# Substitutions in a minibinder against a RelE/ParE family toxin

The target was a type II toxin-antitoxin system RelE/ParE family toxin from Micromonosporaceae.

Target sequence: MTKEWQFYEAPGGGSPVQKAIGKYQLTTAELARLYVVMNRVAEGRTRPGDVKALRDGVLEVRVRIGSRNFRLAYAELDGGLVLLGLHFFHKQRQVEDRHIDTAADRLKDWLSRHGA

Starting binder sequence: DEAEKLFEEMKKLADEVLKKNSKDKEIRKSVSEMFDFAESNRGNSKGFLDFMQLAVEALKRALKQ

Predicted complex (target, then binder):
Amino acid sequence: MTKEWQFYEAPGGGSPVQKAIGKYQLTTAELARLYVVMNRVAEGRTRPGDVKALRDGVLEVRVRIGSRNFRLAYAELDGGLVLLGLHFFHKQRQVEDRHIDTAADRLKDWLSRHGA
Amino acid sequence: DEAEKLFEEMKKLADEVLKKNSKDKEIRKSVSEMFDFAESNRGNSKGFLDFMQLAVEALKRALKQ
Repeated sequence: MTKEWQFYEAPGGGSPVQKAIGKYQLTTAELARLYVVMNRVAEGRTRPGDVKALRDGVLEVRVRIGSRNFRLAYAELDGGLVLLGLHFFHKQRQVEDRHIDTAADRLKDWLSRHGA
Repeated sequence: DEAEKLFEEMKKLADEVLKKNSKDKEIRKSVSEMFDFAESNRGNSKGFLDFMQLAVEALKRALKQ
């Protein structure tokens, strides 16, 4: 069974993951790189380096696009059947605590409004 | 429905991109990979459709060249 990607929605209805990715104005090839890795995660076909568990229930999808390393922070919900995208960012050296905190705060907000 | 409209727009734009770039193997591969993701996830939530709008915008940029 393929897991389902869902995405955090702000209380006012915004889509901050879509907005964060959109600012990079990725080409079709660059965006396809992200989709390929996300699809492997959803299909349970992860390769070494595709994902990493962080803290506070937050994991990350890891993708290299050109010379830049990007991260999509996410959480597993509904017994691992739902993948909730939380935060997209460019990793420069190490994943900064502020990015993990942003993802964790969004997860708390989501759960408070949508149940467990 | 909104999901159906989005995927129809994606298909129309993709067909135009492929026609305009008929010899570009990288574009053909990337378009195929976009639709693999869309078909595998077939979501209709607002968050998912907003996320897939990224594909629409990338295809539109490819047509402006």

All structures and binding effects described here were predicted by computation, not measured.

## 1. M34V and A58K

The variant carrying M34V and A58K ranked far lower than the starting design, the initial reference. Binder Met34, in helix 2, had rested against target Thr28, Leu31 and Tyr35, and Ala58, in helix 3, against target Thr28. No reliable binding arrangement emerged. Shortening the methionine or bringing a charge to this largely nonpolar patch could have been responsible.

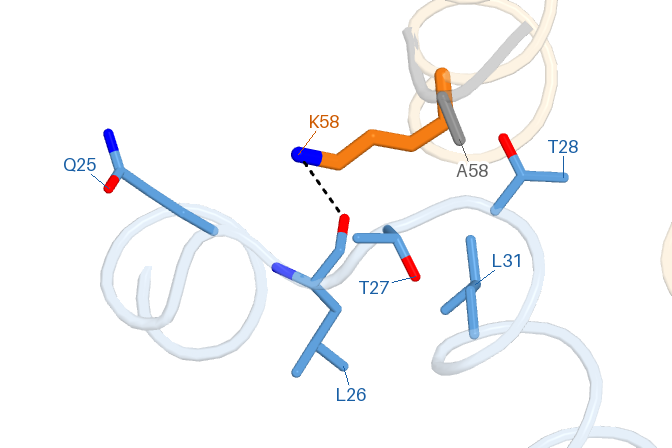
A58K near target Leu26, Thr28 and Leu31, with the old side chain gray, the new one orange and target residues blue. Only one of the repeated predictions is pictured each time, with dashes for its possible hydrogen bonds; only those that persist from model to model count as bonds in the text.

## 2. F37N and F51L

Computed binding went down with F37N and F51L. Binder Phe37, in helix 2, had contacted target Trp5, Tyr35, Met38 and Asn39; asparagine kept only Tyr35. Binder Phe51, in helix 3, had met target Phe7, Ile21, Tyr35 and Met38, whereas leucine met Leu31, Leu34 and Tyr35 as the binder shifted. The smaller side chains probably filled this hydrophobic surface less well.

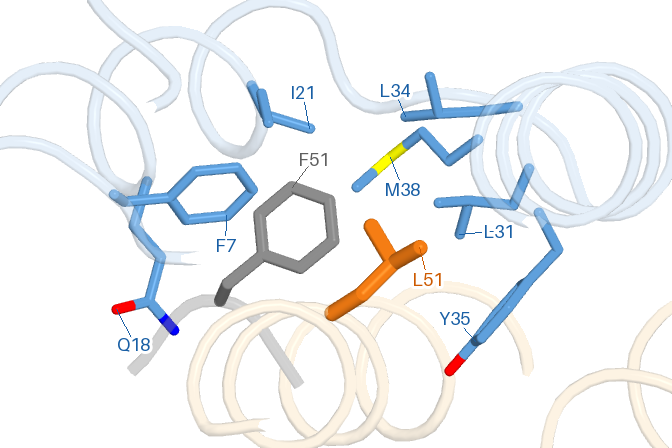
F51L among target Phe7, Ile21, Leu31, Leu34, Tyr35 and Met38.

## 3. L54Y and R61M

Together, L54Y and R61M were predicted to destabilize the complex severely. In helix 3, binder Leu54 had lain against target Gln18 and Ile21, while Arg61 touched target Gln25 and hydrogen-bonded to the Leu26 backbone. The variant could not be placed reliably. Methionine's side chain cannot donate that bond, and tyrosine may have been too bulky.

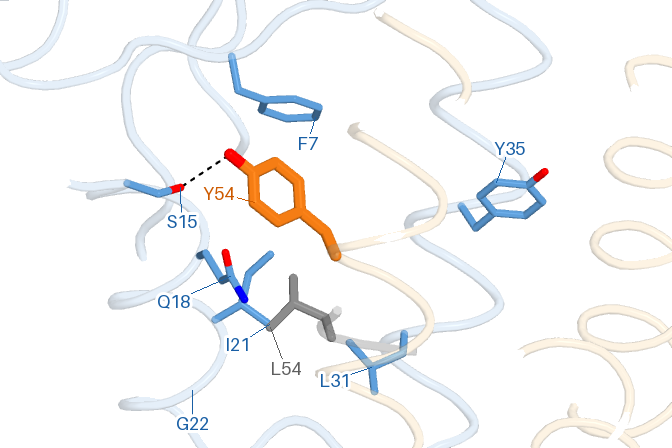
L54Y beside target Phe7, Gln18 and Ile21.

## 4. E33Y and A55M

The pair E33Y and A55M was expected to hurt considerably. Binder Tyr33 kept the glutamate's contact with target Val36 and added Ala32, while Met55, like alanine, touched target Tyr35. Elsewhere, binder Ser30 lost its hydrogen bond to target Thr28, and binder Met34 and Phe37 parted from target Tyr35 and Trp5, respectively. Extra bulk may have disturbed the neighboring fit.

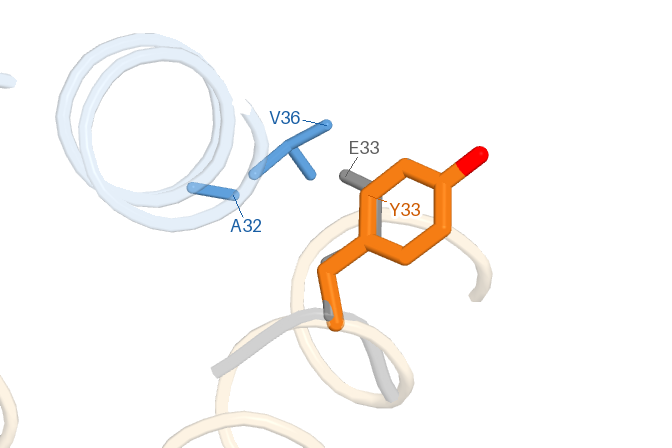
E33Y next to target Ala32 and Val36.

## 5. F51R and A62T

With F51R and A62T, computed binding fell sharply. Binder Arg51 exchanged the ring's nonpolar contacts for a hydrogen bond to the target Trp5 backbone, while its own backbone bonded to Tyr35. Binder Thr62 hydrogen-bonded to target Thr28, which alanine had only grazed. The binder shifted, and the new bonds apparently could not offset placing a charge at a hydrophobic site.

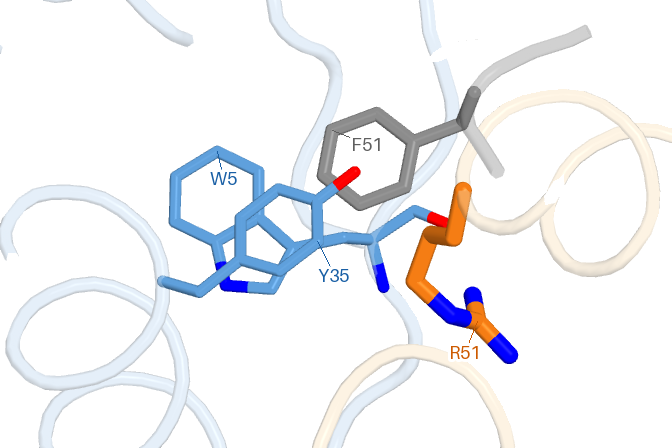
F51R near target Trp5 and Tyr35, with the old binder superimposed on the new pose.

## 6. S40R and A55G

Combining S40R with A55G gave a lower-ranking variant. Binder Ser40 had made little contact, and arginine formed a salt bridge with target Glu43. Binder Gly55, however, largely lost alanine's contact with target Tyr35. That loss, or glycine's tendency to loosen helices, may have outweighed the charge pair.

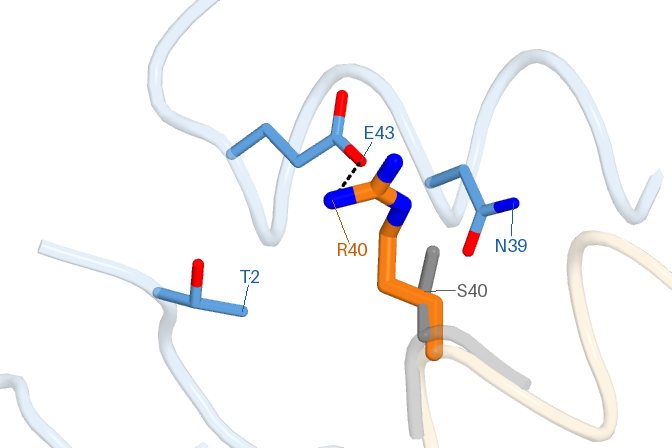
S40R near target Thr2, Asn39 and Glu43.

## 7. F51L and A58V

F51L with A58V was predicted to weaken binding greatly. Binder Leu51 retained target Phe7 and Tyr35 but gave up Ile21 and Met38, and binder Phe37 lost target Trp5. Binder Val58 added target Leu31 to its Thr28 contact, so the missing aromatic ring seemed the likelier cause.

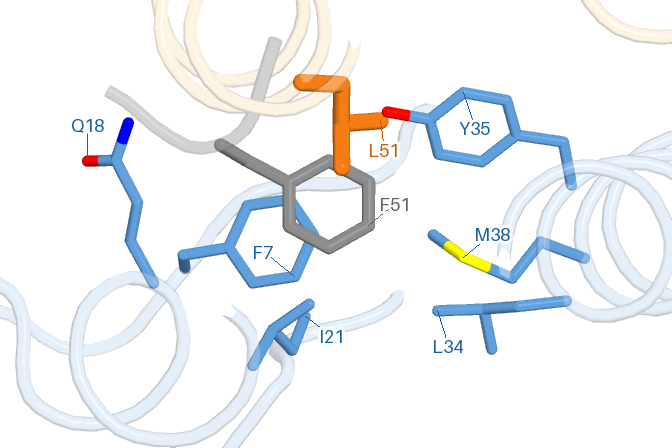
F51L amid target Phe7, Ile21, Tyr35 and Met38.

## 8. K46F and L59Y

K46F and L59Y left computed binding about the same. In the binder's loop, Lys46 had hydrogen-bonded to the target Gly13 backbone; phenylalanine leaned on Gln6 instead. Binder Tyr59 engaged target Thr28 more fully than leucine had, but binder Ser30 and Met34 lost that residue. Gains and losses seemingly balanced, and the starting design remained the reference.

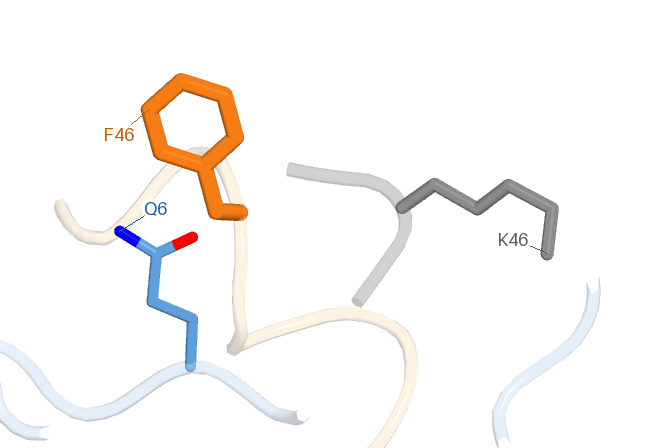
K46F beside target Gln6, with the old binder superimposed on the new pose.

## 9. N41Q and A58I

N41Q and A58I were predicted to strengthen binding. Binder Asn41 had hydrogen-bonded to target Asn39; the longer glutamine bonded to the backbone of target Lys3 and Trp5 and lay against the tryptophan. Binder Ile58 covered target Leu26, Thr28 and Leu31, where alanine had reached only Thr28. Either the backbone bonds or the fuller nonpolar contact could explain the gain. Both substitutions entered the reference.

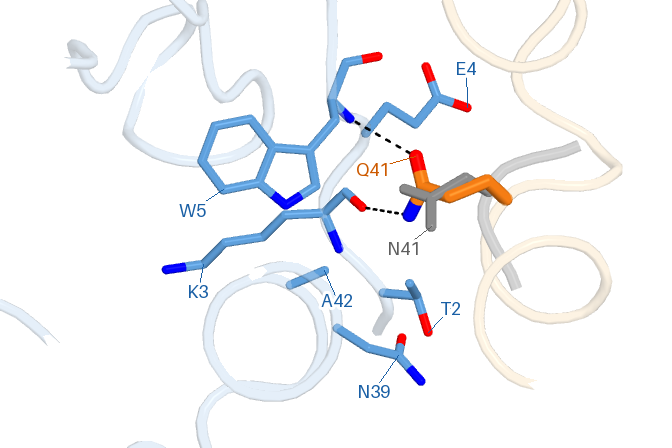
N41Q near target Lys3, Trp5 and Asn39.

## 10. F37V and D50N

Against the new reference, the variant with F37V and D50N ranked far lower. Binder Val37 held only target Tyr35, losing Trp5, Met38 and Asn39, and binder Gln41 lost its bonds to the target backbone. Binder Asn50 kept target Phe7 but lost the aspartate's hydrogen bond to Gln18. The ring at 37 may have helped seat its neighbors.

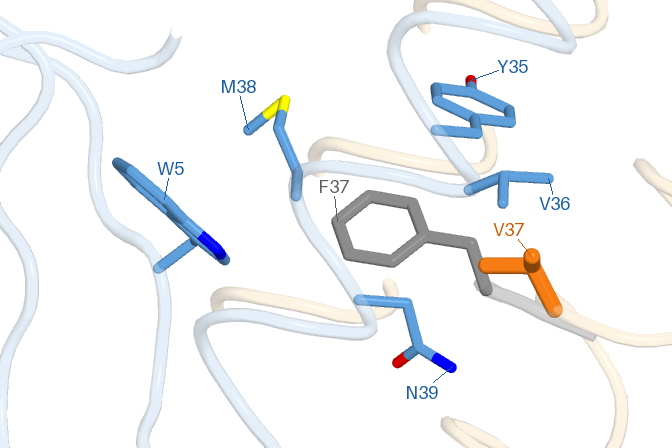
F37V facing target Trp5, Tyr35, Met38 and Asn39.

## 11. F37L and L54S

Computed binding dropped steeply with F37L and L54S. Binder Leu37 preserved most of the ring's contacts but missed target Trp5. Binder Leu54 had touched target Phe7 and Ile21, whereas serine scarcely reached the surface. Both substitutions removed hydrophobic area, a plausible reason for the decline.

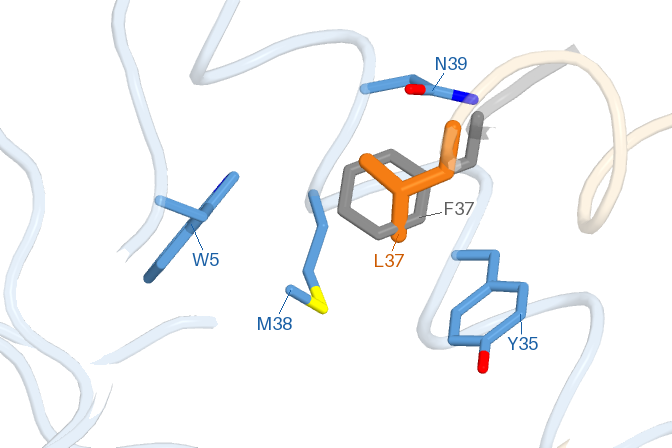
F37L against target Trp5, Tyr35, Met38 and Asn39.

## 12. S40N and D50A

S40N and D50A were predicted to stabilize the complex. Binder Ser40 had hydrogen-bonded to target Asn39; asparagine still touched it and bonded to Thr2 and Glu43. Binder Ala50 kept target Phe7, while binder Gln53 took over the hydrogen bond to target Gln18. The amide may have suited this polar edge, or removing a charge beside Phe7 may have eased burial. Both substitutions were carried forward.

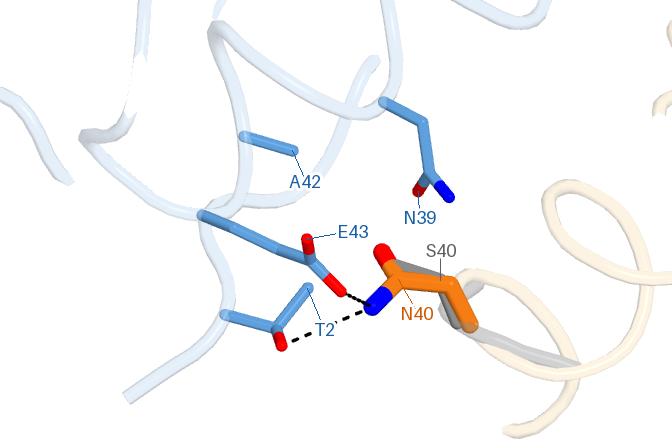
S40N among target Thr2, Asn39 and Glu43.

## 13. K23E and N44R

The loop substitutions K23E and N44R made little difference to the ranking and were not kept. Binder position 23 had no lasting contact in either form. Binder Arg44 touched target Thr2, abandoning asparagine's contact with Glu4 and its bond to the Trp5 backbone. Binder Ser45 and Gly47 bonded to that backbone instead, perhaps compensating.

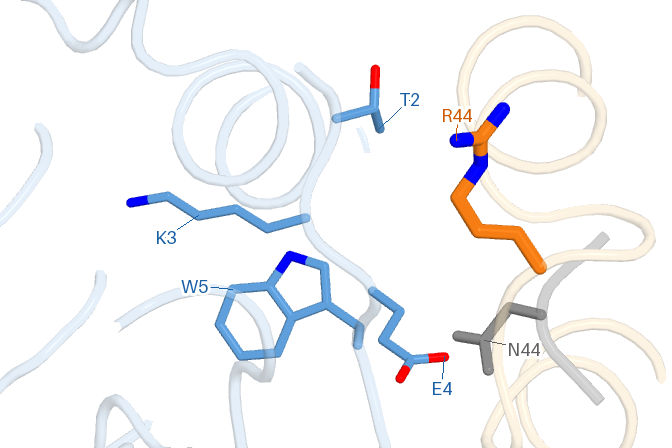
N44R alongside target Thr2, Glu4 and Trp5.

## 14. E33D and A50P

Computed binding was essentially unchanged by E33D and A50P, so the reference stood. Binder Asp33 still reached target Val36, and Pro50 added target Gln18 to the Phe7 contact. Binder Asn40 traded its hydrogen bond with target Thr2 for one with Asn39. These modest exchanges appeared to cancel.

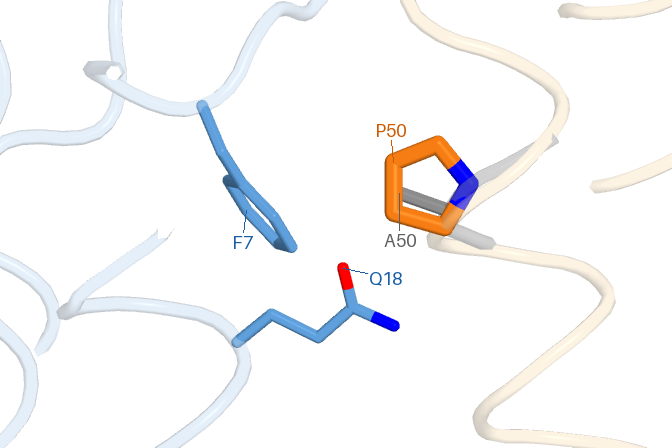
A50P beside target Phe7 and Gln18.

## 15. F51M and L59A

F51M and L59A were expected to hurt substantially. Binder Phe51 had contacted target Trp5, Phe7 and Met38; methionine lay against Phe7, Tyr35 and Met38, and binder Leu54 lost target Phe7. Neither residue at binder position 59 made persistent contact. A flexible chain probably replaced the flat ring poorly, though L59A might have affected the binder's own fold.

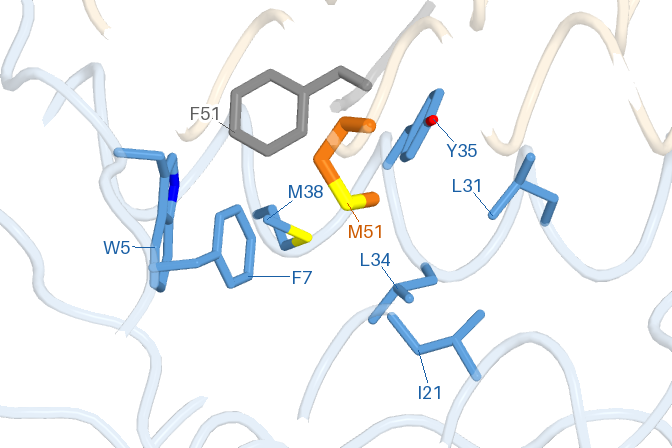
F51M among target Trp5, Phe7, Tyr35 and Met38.

## 16. S30A and F51L

The variant bearing S30A and F51L ranked lower. Binder Ala30 kept serine's contact with target Thr28 and added Ala29. Binder Leu51 touched target Phe7 and Tyr35 but not Trp5 or Met38, again suggesting that leucine could not span the site as phenylalanine did.

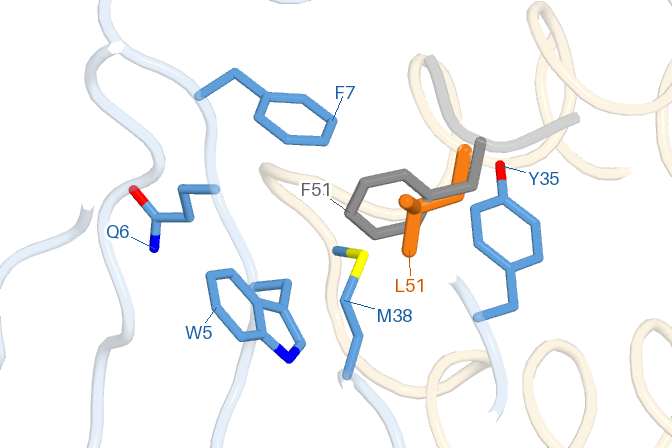
F51L near target Trp5, Phe7, Tyr35 and Met38.

## 17. D36N and F37S

D36N together with F37S was predicted to destabilize the complex markedly. No dependable binding geometry was found. Binder Asp36 had only brushed target Asn39, whereas Phe37 had covered target Trp5, Tyr35, Met38 and Asn39. Exchanging that ring for a small polar group was the more probable cause.

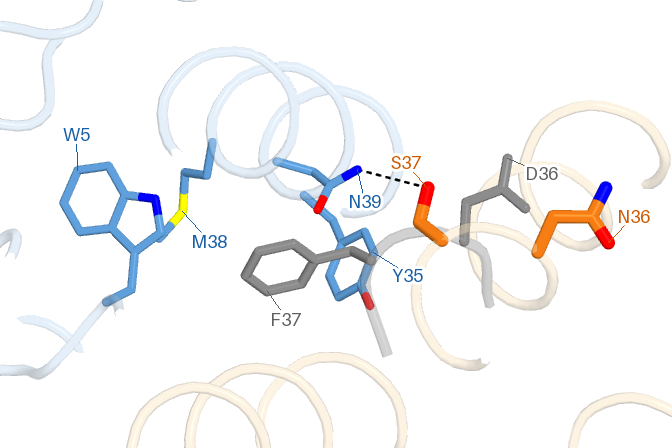
F37S and D36N near target Trp5, Tyr35, Met38 and Asn39.

## 18. F37L and L54Y

Computed binding went far down with F37L and L54Y, and the binder's placement became uncertain. Binder Leu54 had fitted against target Phe7, Gln18 and Ile21. Tyrosine may have crowded that site, while leucine at binder position 37 may again have fallen short of target Trp5.

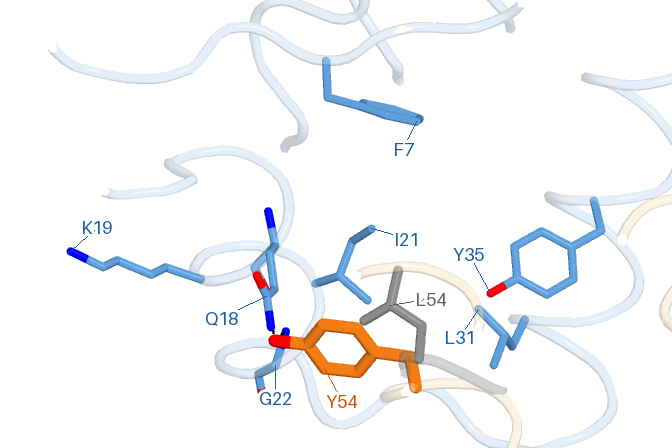
L54Y near target Phe7, Gln18 and Ile21.

## 19. M34I and A55V

M34I and A55V were predicted to weaken binding. Binder Ile34 kept target Ala32 and Tyr35 but lost methionine's reach to Leu31. Binder Val55 met target Tyr35 more fully than alanine had, while binder Phe51 lost target Met38. Both new side chains branch near the backbone, which may have suited these helices poorly.

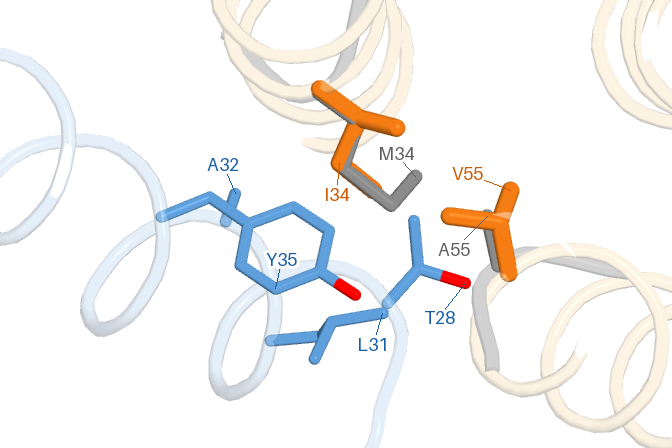
M34I and A55V around target Leu31, Ala32 and Tyr35.

## The resulting design and the target's preferences

The best design was variant 12, carrying S40N, N41Q, D50A and A58I. It ranked higher than the start, and its interface was predicted with confidence.

Final binder sequence: DEAEKLFEEMKKLADEVLKKNSKDKEIRKSVSEMFDFAENQRGNSKGFLAFMQLAVEILKRALKQ

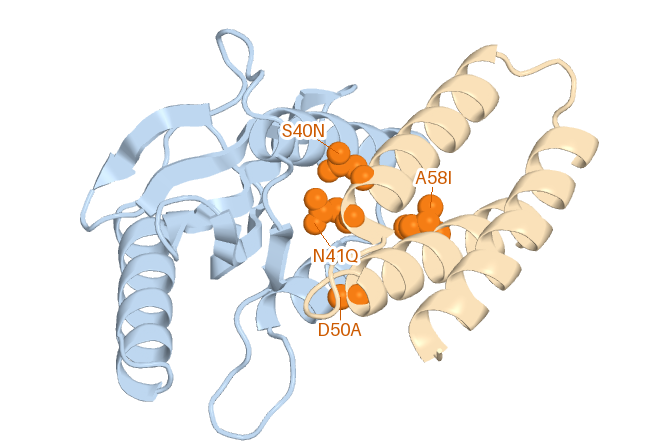
The final complex, with the target pale blue, the binder pale orange and side chains that differ from the start as orange spheres.

Because substitutions came in pairs, preferences at single positions remain inferences. The predictions favored a hydrophobic center, with binder Phe37 and Phe51 covering target Trp5, Phe7, Tyr35 and Met38. Around it, they favored binder Met34 reaching target Leu31, Leu54 against target Ile21, Ile58 beside target Leu26 and Leu31, and a small alanine at 55.

At the edges, the favored binder residues were mostly hydrogen-bond partners: Asn40 for target Thr2 and Glu43, and Gln41 and Arg61 for exposed target backbone. Alanine or proline served at binder position 50, and loop positions 23, 44 and 46 tolerated the changes tried. The predictions argued against replacing either phenylalanine, even with leucine or methionine, and against valine or isoleucine at 34, tyrosine or serine at 54, and glycine or larger residues at 55.